# Mutating a minibinder against a CBS domain-containing protein

The target is a CBS domain-containing protein from unclassified Chloroflexota.

Target sequence: MTGHLRISKRTRVGEVHGRLDIEPVVVGVDEDLISAARRPMAQPGTRLLAVVDAEGRLVGVLPVLRLVEEIVARVSPEELMAEVTDLESAGRFGREVGAHVCRDLMGPPVHLTRDSTVADAFRAMHEHQYSGLPVVDDQMQVVGYVDLLELALRYLDQLPASSAPEALPS

Starting binder sequence: MSKKEIKELRKNVKLIMSLLKNGYKEVIKEILSDFEFEFKIVSLFMLKEEFEETGGEDFDEDDEFFAKVFLKGMKKVIKGLKNR

The predicted pose of the binder on its target:
């Protein structure tokens, strides 16, 4: 579908993912959480990180919100750390208490394949309460991303532009 | 779902699609930051496509799932439209 994206429940993810205006954000399973948190800044619409091993195989997924919550939690004991006395102690406390790498925080490698249907994608996203999912090939390599919001926006953008909201049926 | 319920669902899907076509598109884009609302919008389009393709005669378990998601999220919107 090069110029017209028509998506039904039966449409294959392989026909869809390359047409959405969104790319996967990939992080390493042993990548530290601070480094991983910087990665989505270039693609803020991608709200689930694909976590891969050294061979590029999907081994987990990591919601960006979960990552931000964990980083904030390291700072949230600020009052307790101030009672422990200083900034140096706060740094050591953060390193020792929280998760350190994506492996520590990621969830199972929930994914789609090119043969998945849009209905399959919708169910999987709804079941896990994810805004999108990575698409992988037969070797578990990340080849795309399907996003719930981008699907909705693609449909809305295909509708004719309108200038007359007072024409609203009553 | 009964045939009666499917017919009512089709009417509600048509109503919301009409509003989108008639100028609410940009407003809906601005409010699509609510994750639950995103699910409801996608379910709307899946139902619309199915009604256009089959008239609802081949309604299956996927369509029922879309309907549940659509209807739960759209009750407030439909009620507001009736109040004008």
């Amino acid at each position: 579908m090069t110029g017209h994206l028509r998506i039904s429940k039966r449409t294959r993810v392989g026909e869809v993912h390359g047409r959405l205006d969104i790319e996967p954000v990939v992080v390493g399973v042993d990548e530290d959480l601070i480094s991983a948190a910087r990665r989505p800044m270039a693609q803020p619409g991608t709200r689930l990180l694909a976590v891969v091993d050294a061979e590029g195989r999907l081994v987990g997924v990591l919601p960006v919100l979960r990552l931000v919550e964990e980083i904030v939690a390291r700072v949230s004991p600020e009052e307790l750390m101030a009672e422990v006395t200083d900034l140096e102690s706060a740094g050591r406390f953060g390193r020792e208490v929280g998760a350190h790498v994506c492996r520590d925080l990621m969830g199972p490698p929930v994914h789609l394949t090119r043969d998945s249907t849009v209905a399959d994608a919708f169910r999987a996203m709804h079941e896990h309460q994810y805004s999108g999912l990575p698409v992988v090939d037969d070797q578990m390599q990340v080849v795309g991303y399907v996003d719930l919001l981008e699907l909705a926006l693609r449909y809305l953008d295909q509708l004719p532009a309108s200038s007359a909201p007072e024409a609203l049926p009553s | 779902m009964s045939k009666k319920e499917i017919k009512e669902l089709r009417k509600n899907v048509k109503l919301i699609m009409s509003l989108l076509k008639n100028g609410y598109k940009e407003v809906i884009k601005e409010i699509l930051s609510d994750f639950e609302f995103e699910f409801k919008i996608v379910s709307l389009f899946m139902l619309k496509e199915e009604f256009e393709e089959t008239g609802g005669e081949d309604f299956d378990e996927d369509d029922e799932f879309f309907a549940k998601v659509f209807l739960k999220g759209m009750k407030k919107v439909i009620k507001g439209l009736k109040n004008r």

Every structure and binding outcome here is a computed prediction, with no experimental measurement behind it.

## 1. M to L at position 46, E to Q at position 49

In the binder's third helix, M46 rests against target I7, S8, V118 and Y155, while E49 forms a salt bridge with target R6. Mutating them to leucine and glutamine is predicted to help binding, and this candidate becomes the running best.

L46 contacts target S8 and K9, Q49 hydrogen-bonds to the backbone of target I7, and binder E52 takes over the salt bridge. The pair may fit this target loop better, though neither mutation can be credited alone.

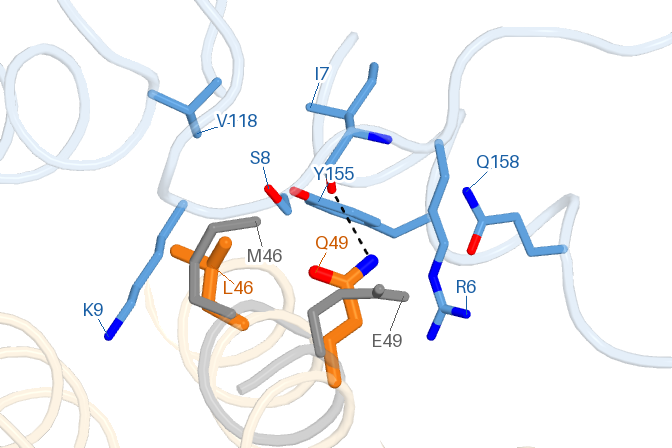
M to L at position 46 and E to Q at position 49, with old side chains gray, new ones orange, and target residues including R6, I7, S8 and K9 blue. Dashes in these pictures mark polar contacts in a single prediction; the text goes by what most predictions agree on, which may be fewer bonds.

## 2. F to M at position 39, F to L at position 45

Along the same helix, F39 meets target F122, M125, H126 and L148, and F45 meets target Y155, L156 and L159. As far as predicted binding goes, the double mutation is strongly detrimental, so it is dropped.

M39 loses target M125, and L45 keeps only target Y155. Reduced hydrophobic burial is a plausible cause, but this candidate cannot separate the two positions.

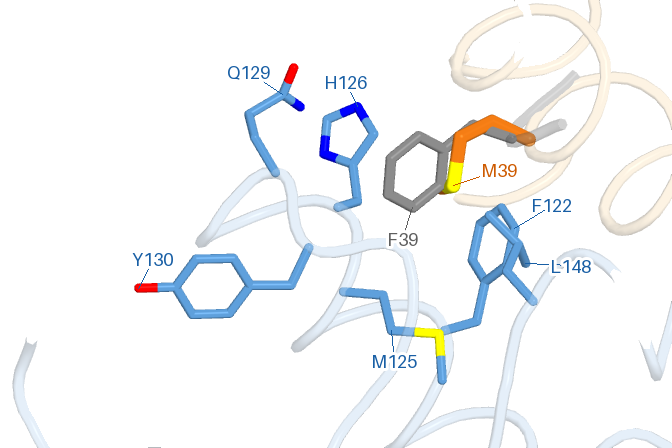
F to M at position 39, with target F122, M125, H126 and L148.

## 3. L to I at position 46

Binder L46 lies against target S8 and K9. With isoleucine in its place, binding is expected to fall sharply, and leucine stays.

I46 touches target K9 and Y155 but leaves S8. Isoleucine is the same size as leucine but branches closer to the backbone, which may suit this helical site poorly.

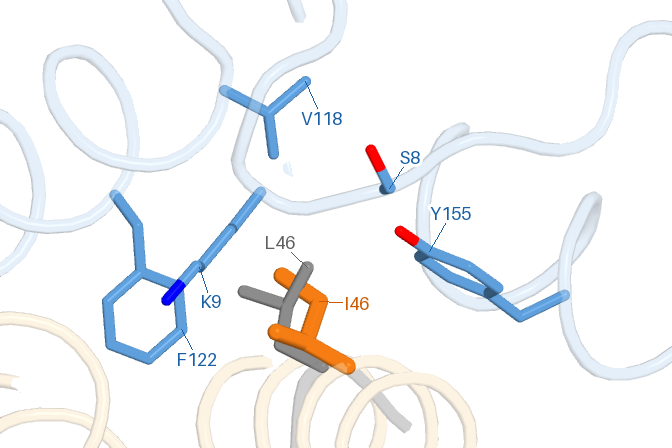
L to I at position 46, with target S8, K9 and Y155.

## 4. D to S at position 60, D to F at position 63

Binder D60, in a loop, and D63, in the fourth helix, both form salt bridges with target K9. This candidate's predicted affinity is far lower than that of the running best, so both aspartates remain.

The complex cannot be modelled reliably, leaving the new contacts unknown. Removing two negative charges beside a lysine is a likely source of trouble.

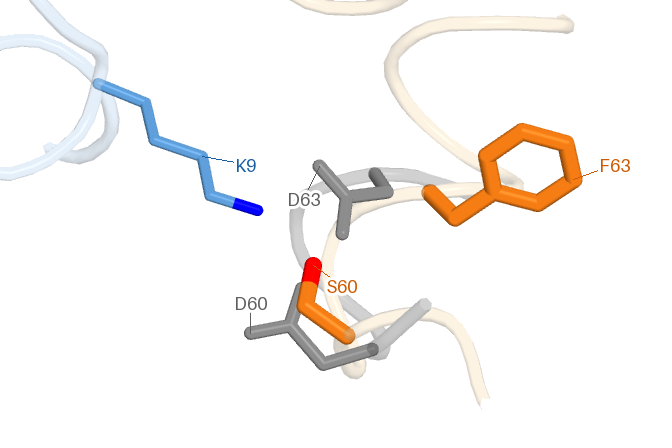
D to S at position 60 and D to F at position 63, with target K9.

## 5. I to L at position 41, F to W at position 65

I41 in the binder's third helix touches target A152 and L156, and F65 in the fourth touches target F122, R123 and H126. Computed against the running best, the outcome is strongly negative for binding, and neither mutation is kept.

L41 loses target L156, while W65 adds target E127 and a hydrogen bond to H126. Binder V42 also loses target L151 and Y155, suggesting that the added contacts come at the expense of central packing.

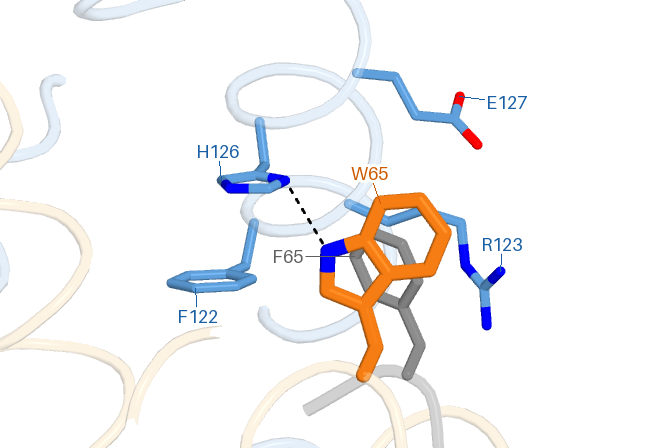
F to W at position 65, with target F122, R123, H126 and E127.

## 6. V to W at position 42

V42, in the binder's third helix, nestles among target F122, L148, L151, A152 and Y155. The predicted binding outlook with tryptophan is much poorer, so valine stays.

No dependable bound arrangement emerges. The bulky indole probably cannot fit a hydrophobic pocket that valine already occupies snugly.

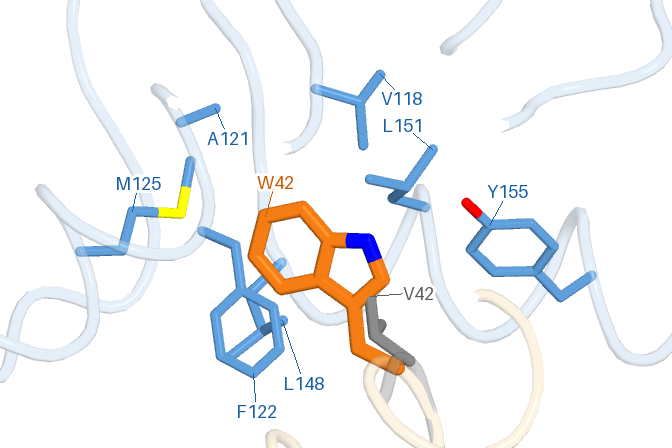
V to W at position 42, with target F122, L148, L151 and Y155.

## 7. F to L at position 35

Earlier in that helix, F35 contacts target Q129, Y130, S131 and L148. Leucine is predicted neither to help nor to hurt binding appreciably, and the running best keeps F35.

L35 retains only target Q129 and S131. The ring's additional contacts apparently contribute little.

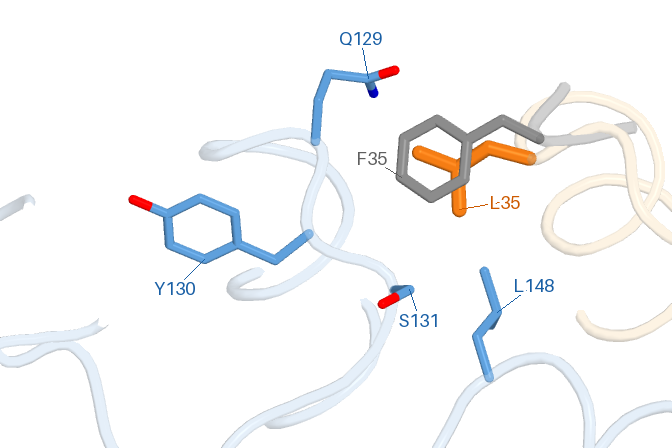
F to L at position 35, with target Q129, Y130, S131 and L148.

## 8. L to F at position 20, F to H at position 45

L20 in the binder's first helix grazes target L156 and L159, while binder F45 lies against both and against target Y155. For modelled binding, the pair is highly detrimental and is discarded.

F20 contacts target L159, H45 keeps only target Y155, and binder Q49 moves its hydrogen bond from target I7 to R6. As in candidate 2, position 45 loses both target leucines. This suggests that its phenyl ring matters, although neither candidate isolates it.

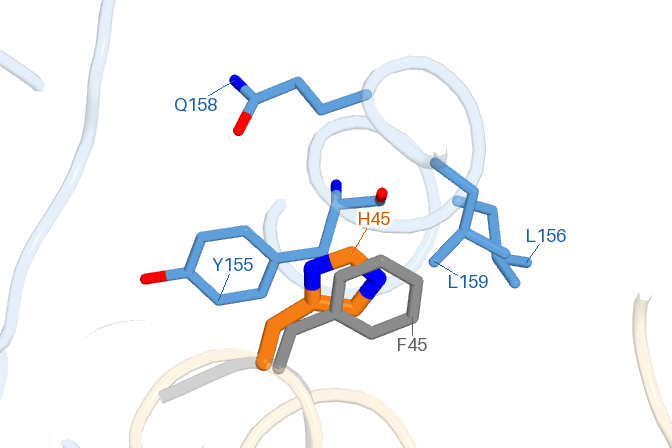
F to H at position 45, with the old binder overlaid on the new pose beside target Y155, L156 and L159.

## 9. F to M at position 66

F66, in the binder's fourth helix, sits against target K9, A119 and F122. With methionine there, predicted binding is reduced, so F66 is retained.

M66 still reaches target K9 and F122 but loses A119. A flexible chain may fill this space less well than a broad, rigid ring.

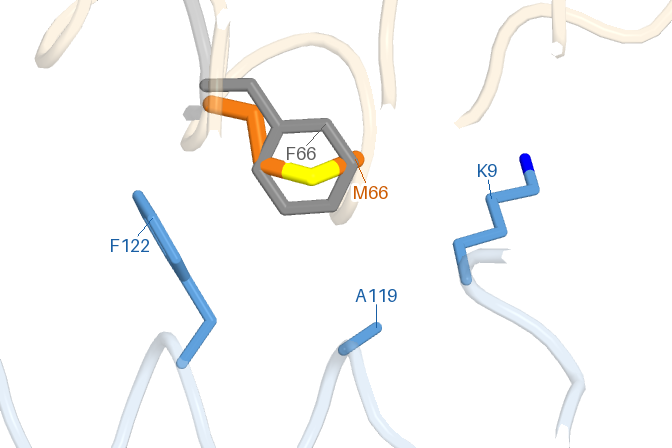
F to M at position 66, with target K9, A119 and F122.

## 10. V to E at position 27

V27, in the binder's second helix, makes no lasting contact with the target. The glutamate candidate has higher predicted affinity than the running best and replaces it, carrying L46 and Q49 along.

E27 makes no lasting contact either. Elsewhere, binder F45 loses target L156, and binder E52 loses its salt bridge to target R6. These contacts do not explain the gain.

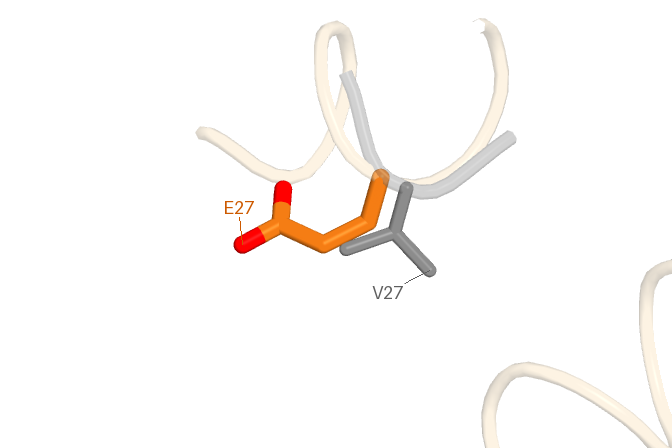
V to E at position 27, with no target residue near enough to draw.

## 11. G to P at position 23

G23, in a binder loop, just brushes target S162. Against the running best, the computed outcome for proline is negative for binding, and glycine stays.

P23 has no persistent target contact, and binder L46 loses target S8. Proline's restricted backbone may distort a turn that glycine accommodates easily.

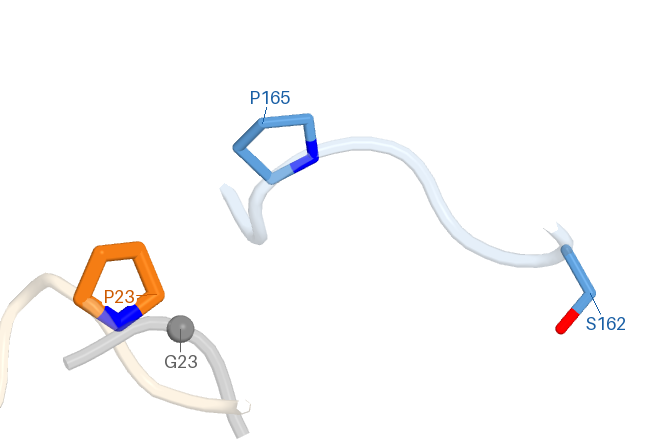
G to P at position 23, with target S162 and P165.

## 12. L to Y at position 20

In the running best, L20 leans on target L159. The modelled binding outlook with tyrosine is strongly negative, so the mutation is set aside.

Y20 contacts target L156 instead, and binder L46 again loses target S8. Both candidates with a ring at position 20 fare badly, so a smaller aliphatic side chain may fit better.

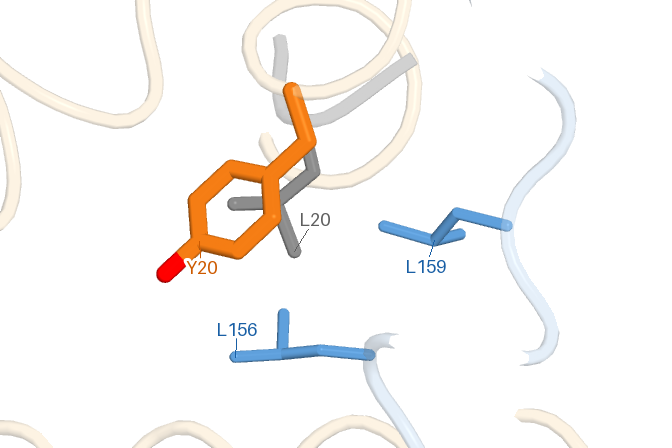
L to Y at position 20, with target L156 and L159.

## 13. D to W at position 63, F to D at position 65

Binder D63 pairs with target K9, and binder F65 covers target F122, R123 and H126. Together the mutations are predicted to hurt binding severely, and neither is carried forward.

W63 touches target K9 without a salt bridge, and D65 holds no stable target contact. The lost charge pairing, the lost aromatic packing or both could be responsible.

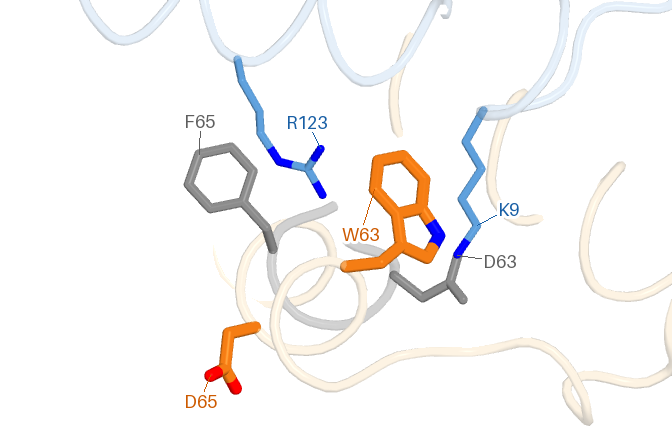
D to W at position 63 and F to D at position 65, with the old binder overlaid on the new pose beside target K9 and R123.

## 14. F to M at position 39

Binder F39, which contacts target F122, M125, H126 and L148, now changes alone. As far as predicted binding goes, methionine is highly beneficial, and this candidate becomes the running best.

M39 keeps the same partners, while binder V42 loses target L148, so contacts alone do not explain the gain. Methionine may settle into the site with less strain. The result points to F to L at position 45 as the liability in candidate 2, although position 27 has also changed since then.

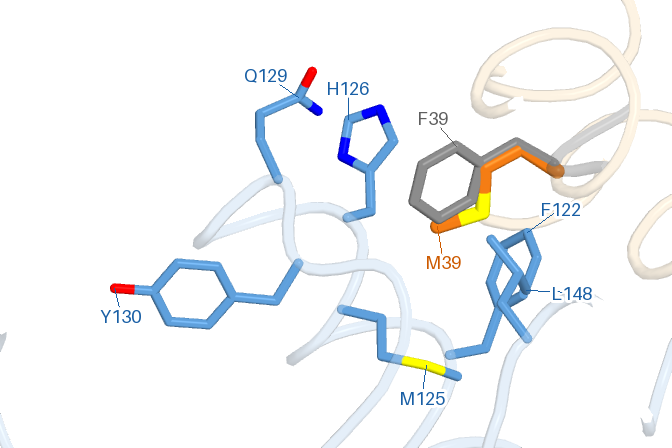
F to M at position 39, with target F122, M125, H126 and L148.

## 15. E to D at position 61

E61, in the binder's fourth helix, hydrogen-bonds through its backbone to target R123. With aspartate there, predicted binding is roughly maintained, and the running best keeps E61.

D61 makes the same bond. Because the backbone supplies it, side-chain length probably matters little.

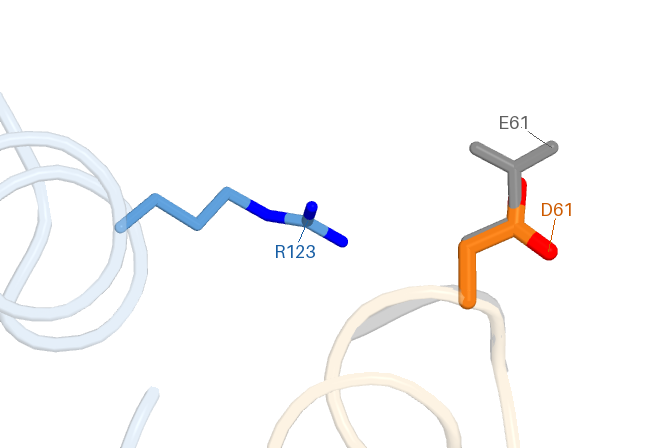
E to D at position 61, with target R123.

## The final design and what the predictions favor

Candidate 14 is the best overall, with far better predicted binding than the starting design. It carries V to E at position 27, F to M at position 39, M to L at position 46 and E to Q at position 49.

Final binder sequence: MSKKEIKELRKNVKLIMSLLKNGYKEEIKEILSDFEFEMKIVSLFLLKQEFEETGGEDFDEDDEFFAKVFLKGMKKVIKGLKNR

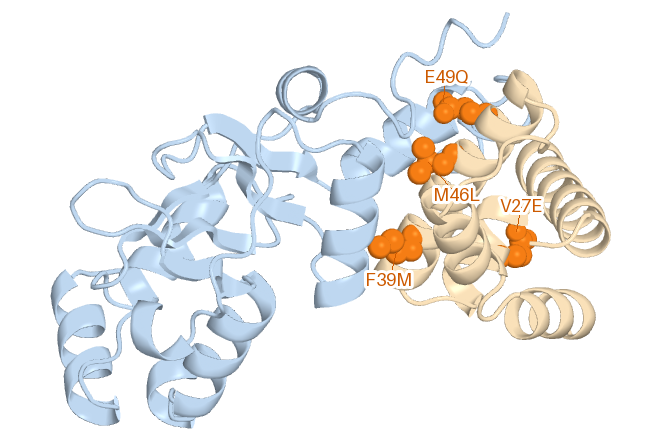
The whole final complex, with the target pale blue, the binder pale orange and side chains that differ from the start as orange spheres.

The predictions favor a closely fitted hydrophobic face on the binder's third helix. It has flexible M39 against target F122, M125, H126 and L148, small V42 among target F122, L151, A152 and Y155, and probably needs F45 beside target Y155 and L159. Binder L46 and Q49, favored as a pair, meet the target loop from I7 to K9.

In and just before the fourth helix, the favored design keeps aromatic F65 and F66 over target F122, and acidic D60 and D63 beside target K9. Binder E38, E50 and D62 also pair with basic target residues, though they go untested. Away from the interface, glutamate is favored over valine at binder position 27, while positions 35 and 61 at the interface tolerate conservative mutations.

The predictions argue against bulk at binder positions 20 and 42, isoleucine at 46, methionine at 66 and proline at 23. On the weaker evidence of paired mutations, they also discourage replacing binder F45 or F65, or removing the acids around target K9.